Side-chain swaps in a minibinder against a Hoylesella saccharolytica pyrophosphokinase

The target is 2-amino-4-hydroxy-6-hydroxymethyldihydropteridine pyrophosphokinase from Hoylesella saccharolytica, an enzyme of folate synthesis.

Target sequence: MVTTFKHFVLLGIGSNLHQELNMQKAVELLLKAIPKIVFSRWVWTEPIGIESPPFLNCLAYGQCSADLMTITNTFKTIETSLGSTKEARLKGEVAIDIDLLQWDFQKMRPADWERPYVKMLWQELKNVGNIPSGSF

Starting binder, 93 residues: SAEIIRRIEELTREVADLEDKLNFVANFAINLAKHIKKIEKKFEKKGASKAAEKKLKRSKRLLKKLRKKEKRLAKQLDKRIKELEKAKEELAQ

The site combines strand residues, including the target's Phe8, Tyr61 and Gln63, with loops bearing Phe5, Asp104, Phe105 and the tail from Asn130 to Phe136. The binder meets it with two helices. All structures and outcomes here come from prediction, and no binding has been measured. Each design changes the binder and is compared with the parent, the best design up to that point.

1. Phe24Met and Leu66Ala are made together. Phe24, on helix 1, lies against the target's Phe8, Tyr61, Gln63 and Ile131, and Leu66, on helix 2, against its Pro132. The design is predicted to bind worse and is dropped. No reliable pose emerges. Both swaps remove nonpolar surface, so either could be responsible.

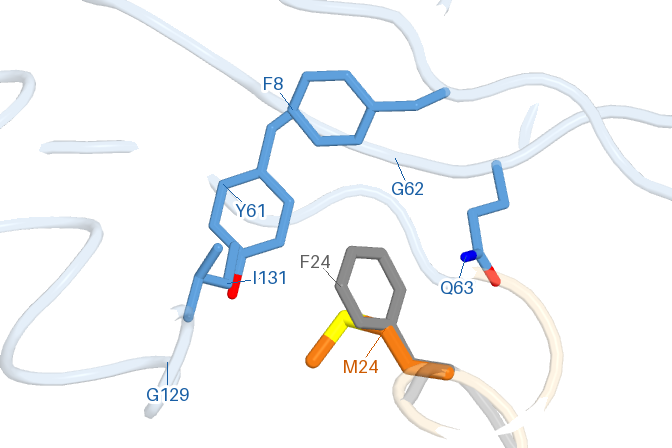
Phe24Met, laid onto the parent's pose near target Phe8, Tyr61, Gln63 and Ile131, with the old side chain gray, the new one orange and target residues blue. Only one of the repeated predictions is pictured each time, with dashes for its possible hydrogen bonds; the text goes by what most predictions agree on, which may be fewer bonds.

2. Asn31Gln lengthens a helix 1 residue that touches the target's Phe5 and Phe105 and hydrogen-bonds to its Asp104 and Lys6 backbone. Predicted affinity falls, and the parent stays. The binder's placement is uncertain, but an extra methylene probably carries the amide past its partners.

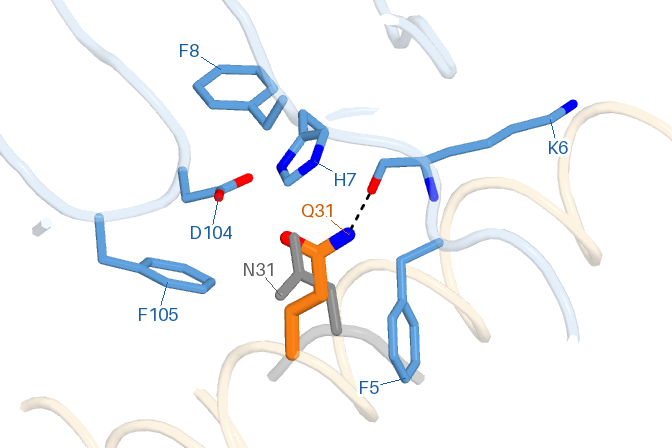
Asn31Gln beside target Phe5, Lys6, Asp104 and Phe105.

3. Asn27Asp is paired with Lys69Arg. Asn27, on helix 1, grazes the target's Thr4, Lys6 and Gln63, while Lys69, on helix 2, rests on its Asn130. The pair scores below the parent and is discarded. With no dependable pose, the new negative charge cannot be separated from the bulkier positive group as a cause.

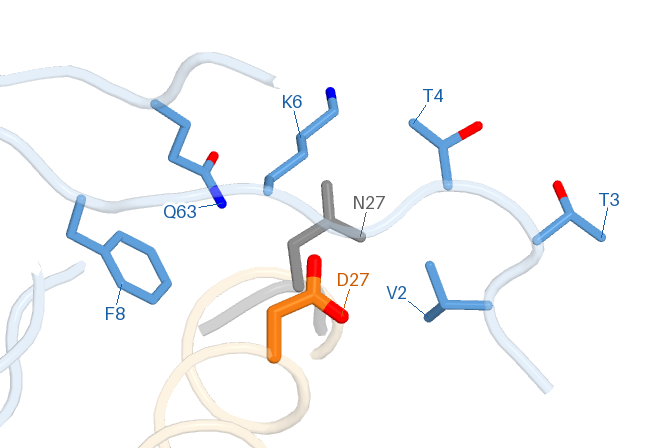
Asn27Asp near target Thr4, Lys6 and Gln63.

4. Asn31Ser shortens the residue that links the target's Lys6 backbone and Asp104. This design is predicted to bind worse, so Asn31 remains. It has no convincing docked position. With both a longer and a shorter polar side chain losing, asparagine's reach seems to matter.

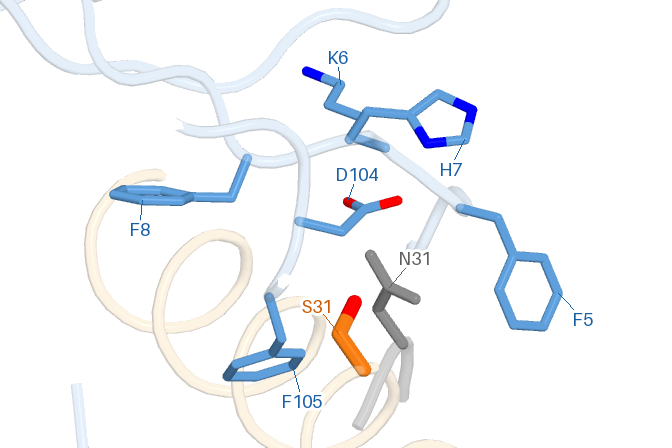
Asn31Ser with target Phe5, Lys6, Asp104 and Phe105.

5. Ser59Met changes a helix 2 residue that has no consistent contact with the target. Predicted affinity rises, and this becomes the parent. Met59 has no consistent contact either, though the binder's Asn27 gains a hydrogen bond to target Gln63. Methionine favors helices more than serine does and may steady the binder, but its contacts do not explain the gain.

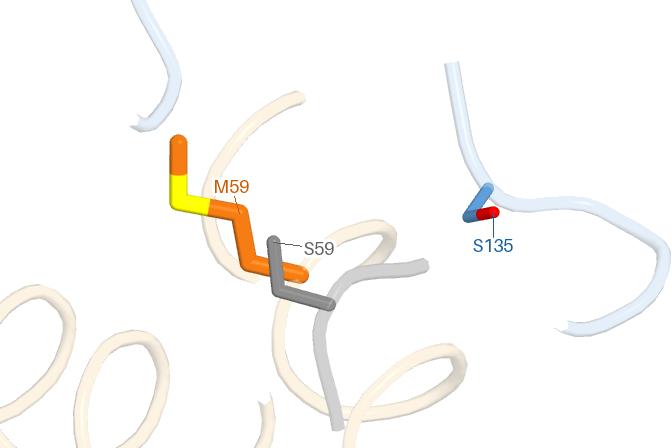
Ser59Met near target Ser135.

6. Arg58Lys and Leu62Tyr both fall on helix 2. Arg58 has no regular target partner, and Leu62 now leans on target Ser135. The design scores above the parent, and both swaps are kept. Tyr62 hydrogen-bonds to the target's Pro132 backbone and lies along Pro132, Gly134 and Phe136, whereas Lys58 only brushes Ser135. The binder's Lys65 also reaches Pro132, while its Phe24 loses target Asn130. A ring with a hydroxyl plausibly suits the tail's exposed backbone, although neither swap is tested alone.

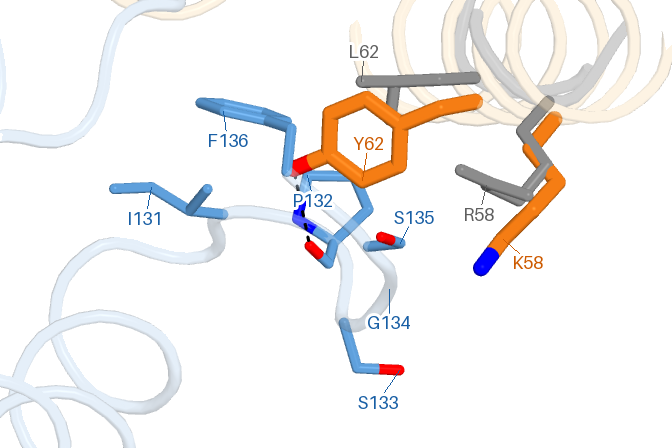
Leu62Tyr and Arg58Lys beside the target's tail, Ile131 to Phe136.

7. Phe28Tyr adds a hydroxyl to a helix 1 ring that sits among the target's Phe8, Phe105 and Phe136. It is predicted to bind better and is carried forward. Tyr28 keeps Phe8 and Phe105, while Phe136 now meets the binder's Leu32. The binder's Asn31 settles against target Asp104, and its Asn27 against Lys6, giving up the bond to Gln63. The hydroxyl shows no hydrogen bond here, so the benefit may come from this repacking.

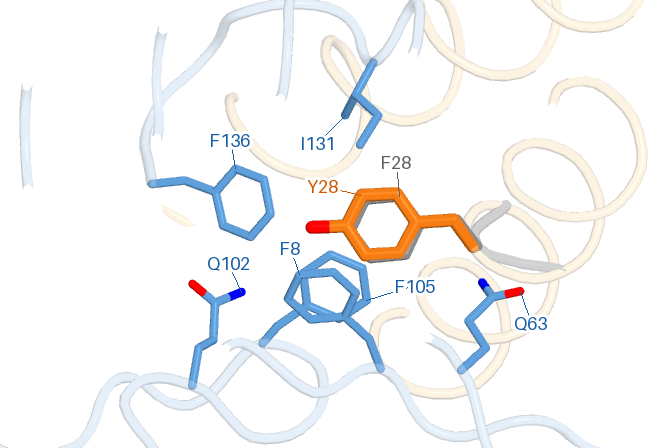
Phe28Tyr among target Phe8, Phe105 and Phe136.

8. Tyr62Trp enlarges the ring that runs along the target's Pro132, Ser133, Gly134 and Phe136 and bonds to the Pro132 backbone. Predicted affinity falls sharply, and Tyr62 stays. Trp62 loses Pro132, hydrogen bond included, while keeping the other partners. The binder's Lys21 also lets go of target Val128 and Gly129, though Asn27 regains its bond to Gln63. The wider indole, lacking a hydroxyl, probably fits the tail less well.

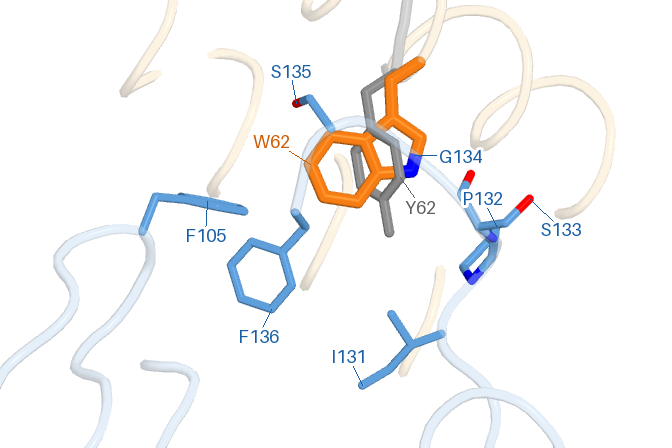
Tyr62Trp against target Pro132, Ser133, Gly134 and Phe136.

9. Tyr28Trp comes with Lys69Ser. Tyr28 contacts the target's Phe8 and Phe105, and Lys69 its Asn130 and Pro132. The design scores below the parent and is set aside. Trp28 spreads onto target Asp104 and Phe136, Ser69 bonds to the Asn130 backbone, and the binder's Leu73 reaches Asn130. However, the binder's Asn31 loses its hydrogen bond to Asp104, and Asn27 leaves Lys6. The indole may crowd Asn31 out, though the serine could also contribute.

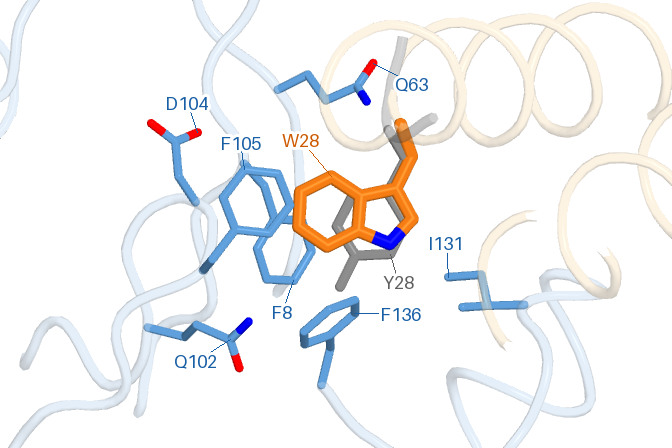
Tyr28Trp near target Phe8, Asp104, Phe105 and Phe136.

10. Lys21Gln and Phe24Ile alter helix 1. Lys21 bonds to the target's Val128 backbone and touches Gly129 and Asn130, while Phe24 covers its Phe8, Tyr61, Gln63 and Ile131. The pair is predicted to bind much worse and is rejected. No trustworthy complex forms. As in design 1, losing the ring at 24 is a plausible cause, but so is losing the charge at 21.

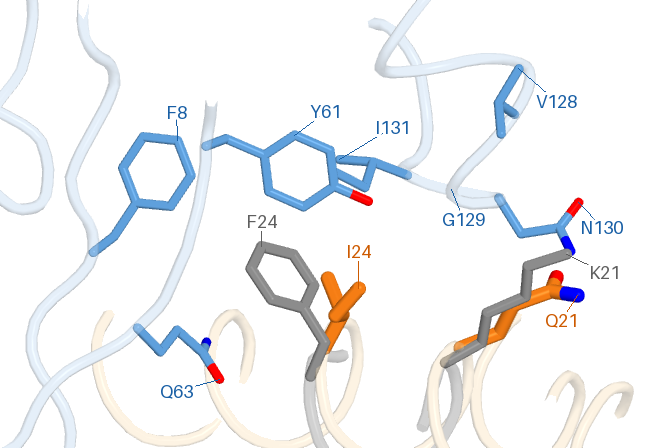
Phe24Ile and Lys21Gln, laid onto the parent's pose near target Phe8, Tyr61, Val128 and Asn130.

11. Lys21Arg is combined with Tyr62Leu. Lys21 holds the target's Val128 to Asn130 stretch, and Tyr62 the tail from Pro132 onward. Predicted affinity falls, leaving the parent in place. Arg21 retains only target Asn130 and Leu62 only Ser135, so both backbone hydrogen bonds disappear. The binder's Asn31, Leu32 and Lys65 shed contacts too. A looser hold on the tail is the likely cost, and either swap may share in it.

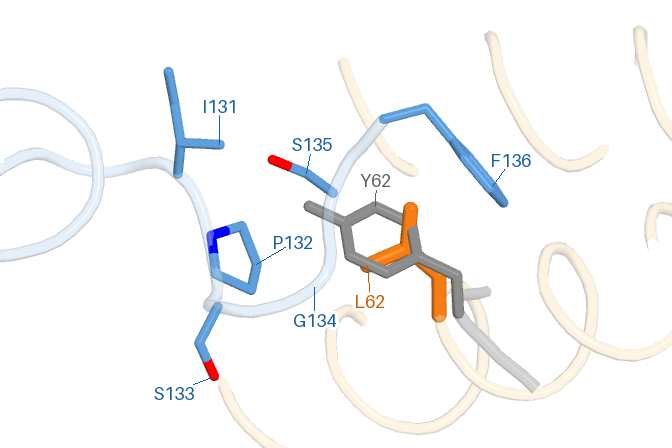
Tyr62Leu beside target Pro132, Ser135 and Phe136.

12. Tyr28Ile accompanies Lys65Gln. Tyr28 sits against the target's Phe8 and Phe105, while Lys65, on helix 2, touches its Pro132 and bonds to the Ser133 backbone. The design scores far below the parent and is not kept. Its pose is unresolved. Isoleucine may be too short to bridge the target's rings, but the effect of removing the lysine is mixed in.

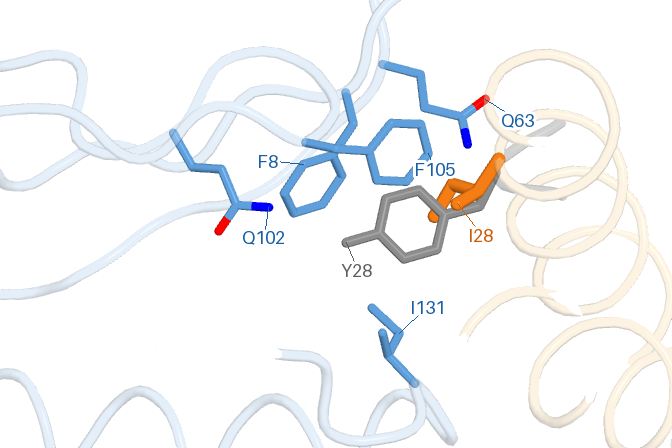
Tyr28Ile near target Phe8 and Phe105.

13. Lys21Arg is paired with Phe24Trp. Lys21 contacts the target's Val128, Gly129 and Asn130, and Phe24 its Phe8, Tyr61, Gln63 and Ile131. This design is predicted to bind better and becomes the parent. Trp24 keeps those neighbors and adds target Lys36, Gly62 and Pro132, while Arg21 only skims Asn130. The binder's Asn23 and Asn27 gain hydrogen bonds to Gln63, and Asn27 meets Phe8. In exchange, Tyr62 loses its bond to Pro132, and Asp20 and Asn31 fit less closely against target Lys36 and Asp104, respectively. Wider coverage by the indole is the likeliest explanation, though it is not isolated from the arginine.

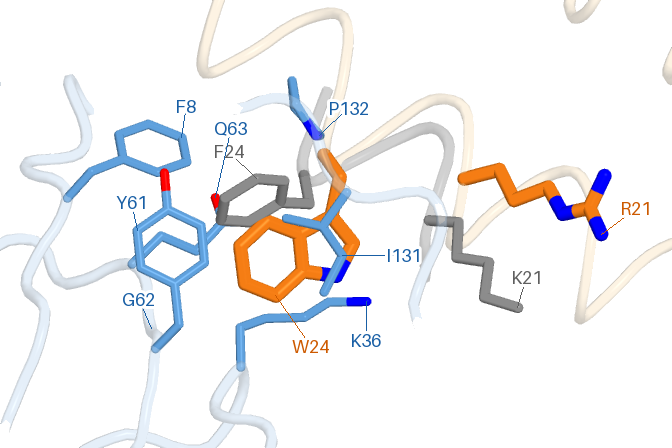
Phe24Trp and Lys21Arg with target Phe8, Lys36, Tyr61, Gln63 and Pro132.

14. Leu32Ile reshapes a helix 1 side chain that touches the target's Phe105 and Phe136. Predicted affinity drops steeply, and Leu32 is retained. The binder cannot be placed with confidence. Since the two residues are isomers, shape is the probable issue: isoleucine branches next to the backbone and may miss the rings or strain the helix.

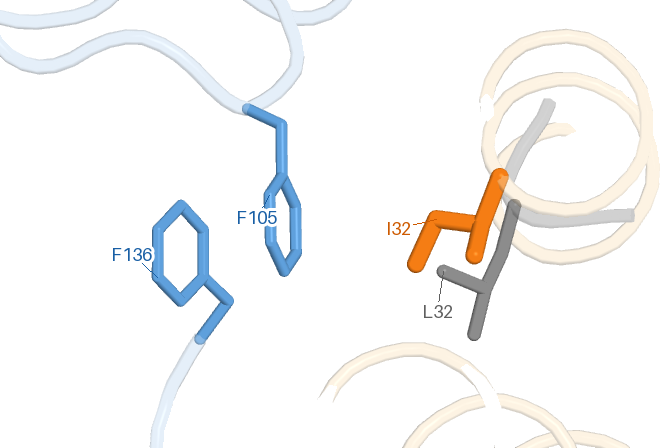
Leu32Ile beside target Phe105 and Phe136.

15. Tyr28Pro replaces a ring that now contacts the target's Phe8, Phe105, Pro132 and Ser133 and hydrogen-bonds to its Gly134 backbone. The design is predicted to bind far worse and is abandoned. No credible pose is found. Proline removes both ring and hydroxyl, and probably kinks helix 1 in the middle of the interface.

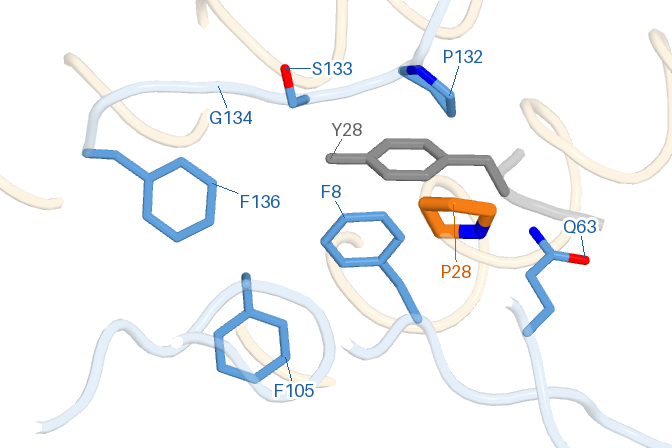
Tyr28Pro among target Phe8, Phe105, Pro132 and Gly134.

16. Asn27Ala trims a residue that touches the target's Lys6 and Phe8 and bonds to its Gln63. It scores about level with the parent, which is kept. Ala27 still meets Lys6 and Phe8 and picks up target Val2. The lost hydrogen bond appears dispensable, or is offset by alanine's preference for helices.

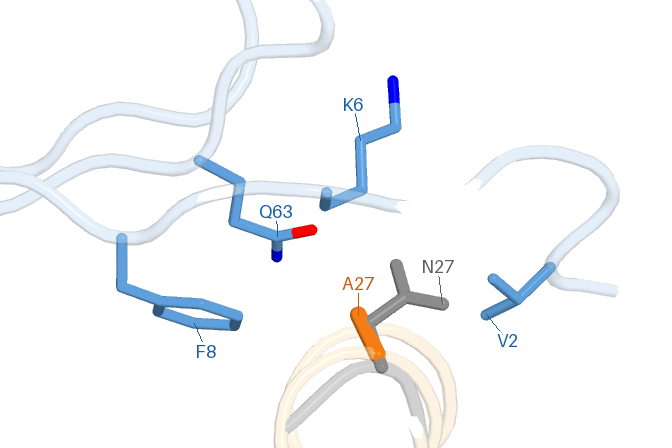
Asn27Ala near target Val2, Lys6, Phe8 and Gln63.

17. Arg21Met removes the charge from a residue in only glancing contact with target Asn130. Predicted affinity falls a long way, so Arg21 stays. The design has no well-defined pose, and so light a contact does not explain the loss. A positive charge may matter here, which would also fit design 10.

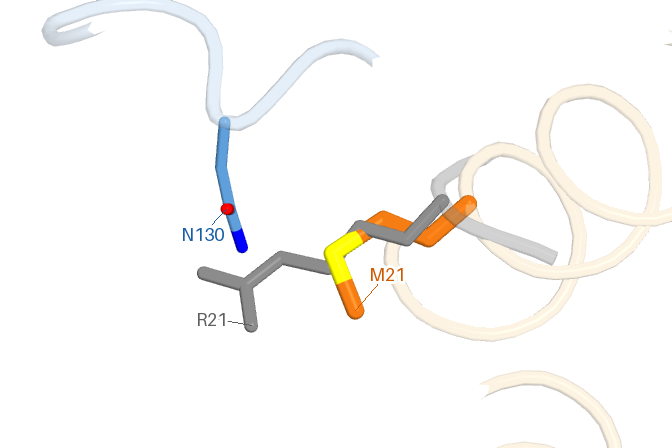
Arg21Met, laid onto the parent's pose near target Asn130.

18. Lys69Tyr puts a ring in place of a lysine that now just reaches target Asn130. The design scores well below the parent, a large loss, and is dropped. No dependable pose results, and the contacts offer little explanation. Every design that replaces Lys69 loses, although only this one tests the position alone.

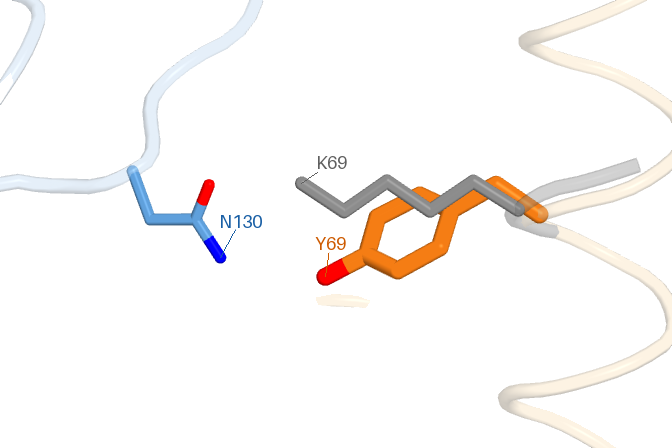
Lys69Tyr, laid onto the parent's pose near target Asn130.

The best overall is design 13, which is predicted to bind far better than the start and has a confidently modelled interface. It carries Lys21Arg, Phe24Trp, Phe28Tyr, Arg58Lys, Ser59Met and Leu62Tyr.

Its sequence: SAEIIRRIEELTREVADLEDRLNWVANYAINLAKHIKKIEKKFEKKGASKAAEKKLKKMKRYLKKLRKKEKRLAKQLDKRIKELEKAKEELAQ

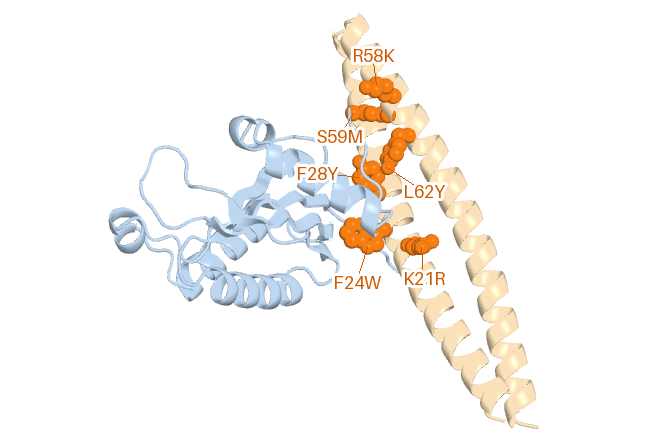
The whole final complex, with the target pale blue, the binder pale orange and side chains that differ from the start as orange spheres.

The predictions favor an aromatic face on helix 1. Binder position 24 does best with tryptophan, seen alongside Arg21, spreading over the target's strands at Phe8, Tyr61 and Gln63. Position 28 prefers tyrosine, which meets the target's Phe8 and Phe105 and can bond to its tail. Position 31 wants asparagine, sized to link target Lys6 and Asp104, and position 32 wants leucine against Phe105 and Phe136. On helix 2, tyrosine at 62 follows the target's tail, now bonding to the Ser133 backbone, and methionine at 59 ends up against Phe136. Arginine at 21 and lysine at 69 are worth keeping despite their light contacts, while 27 accepts alanine.

The predictions argue against longer or shorter polar residues at 31, isoleucine at 32, proline at 28, tryptophan at 62, methionine at 21 and tyrosine at 69. Less certainly, because the swaps come in pairs, they disfavor aliphatic residues at 24, 28 and 62 and tryptophan at 28.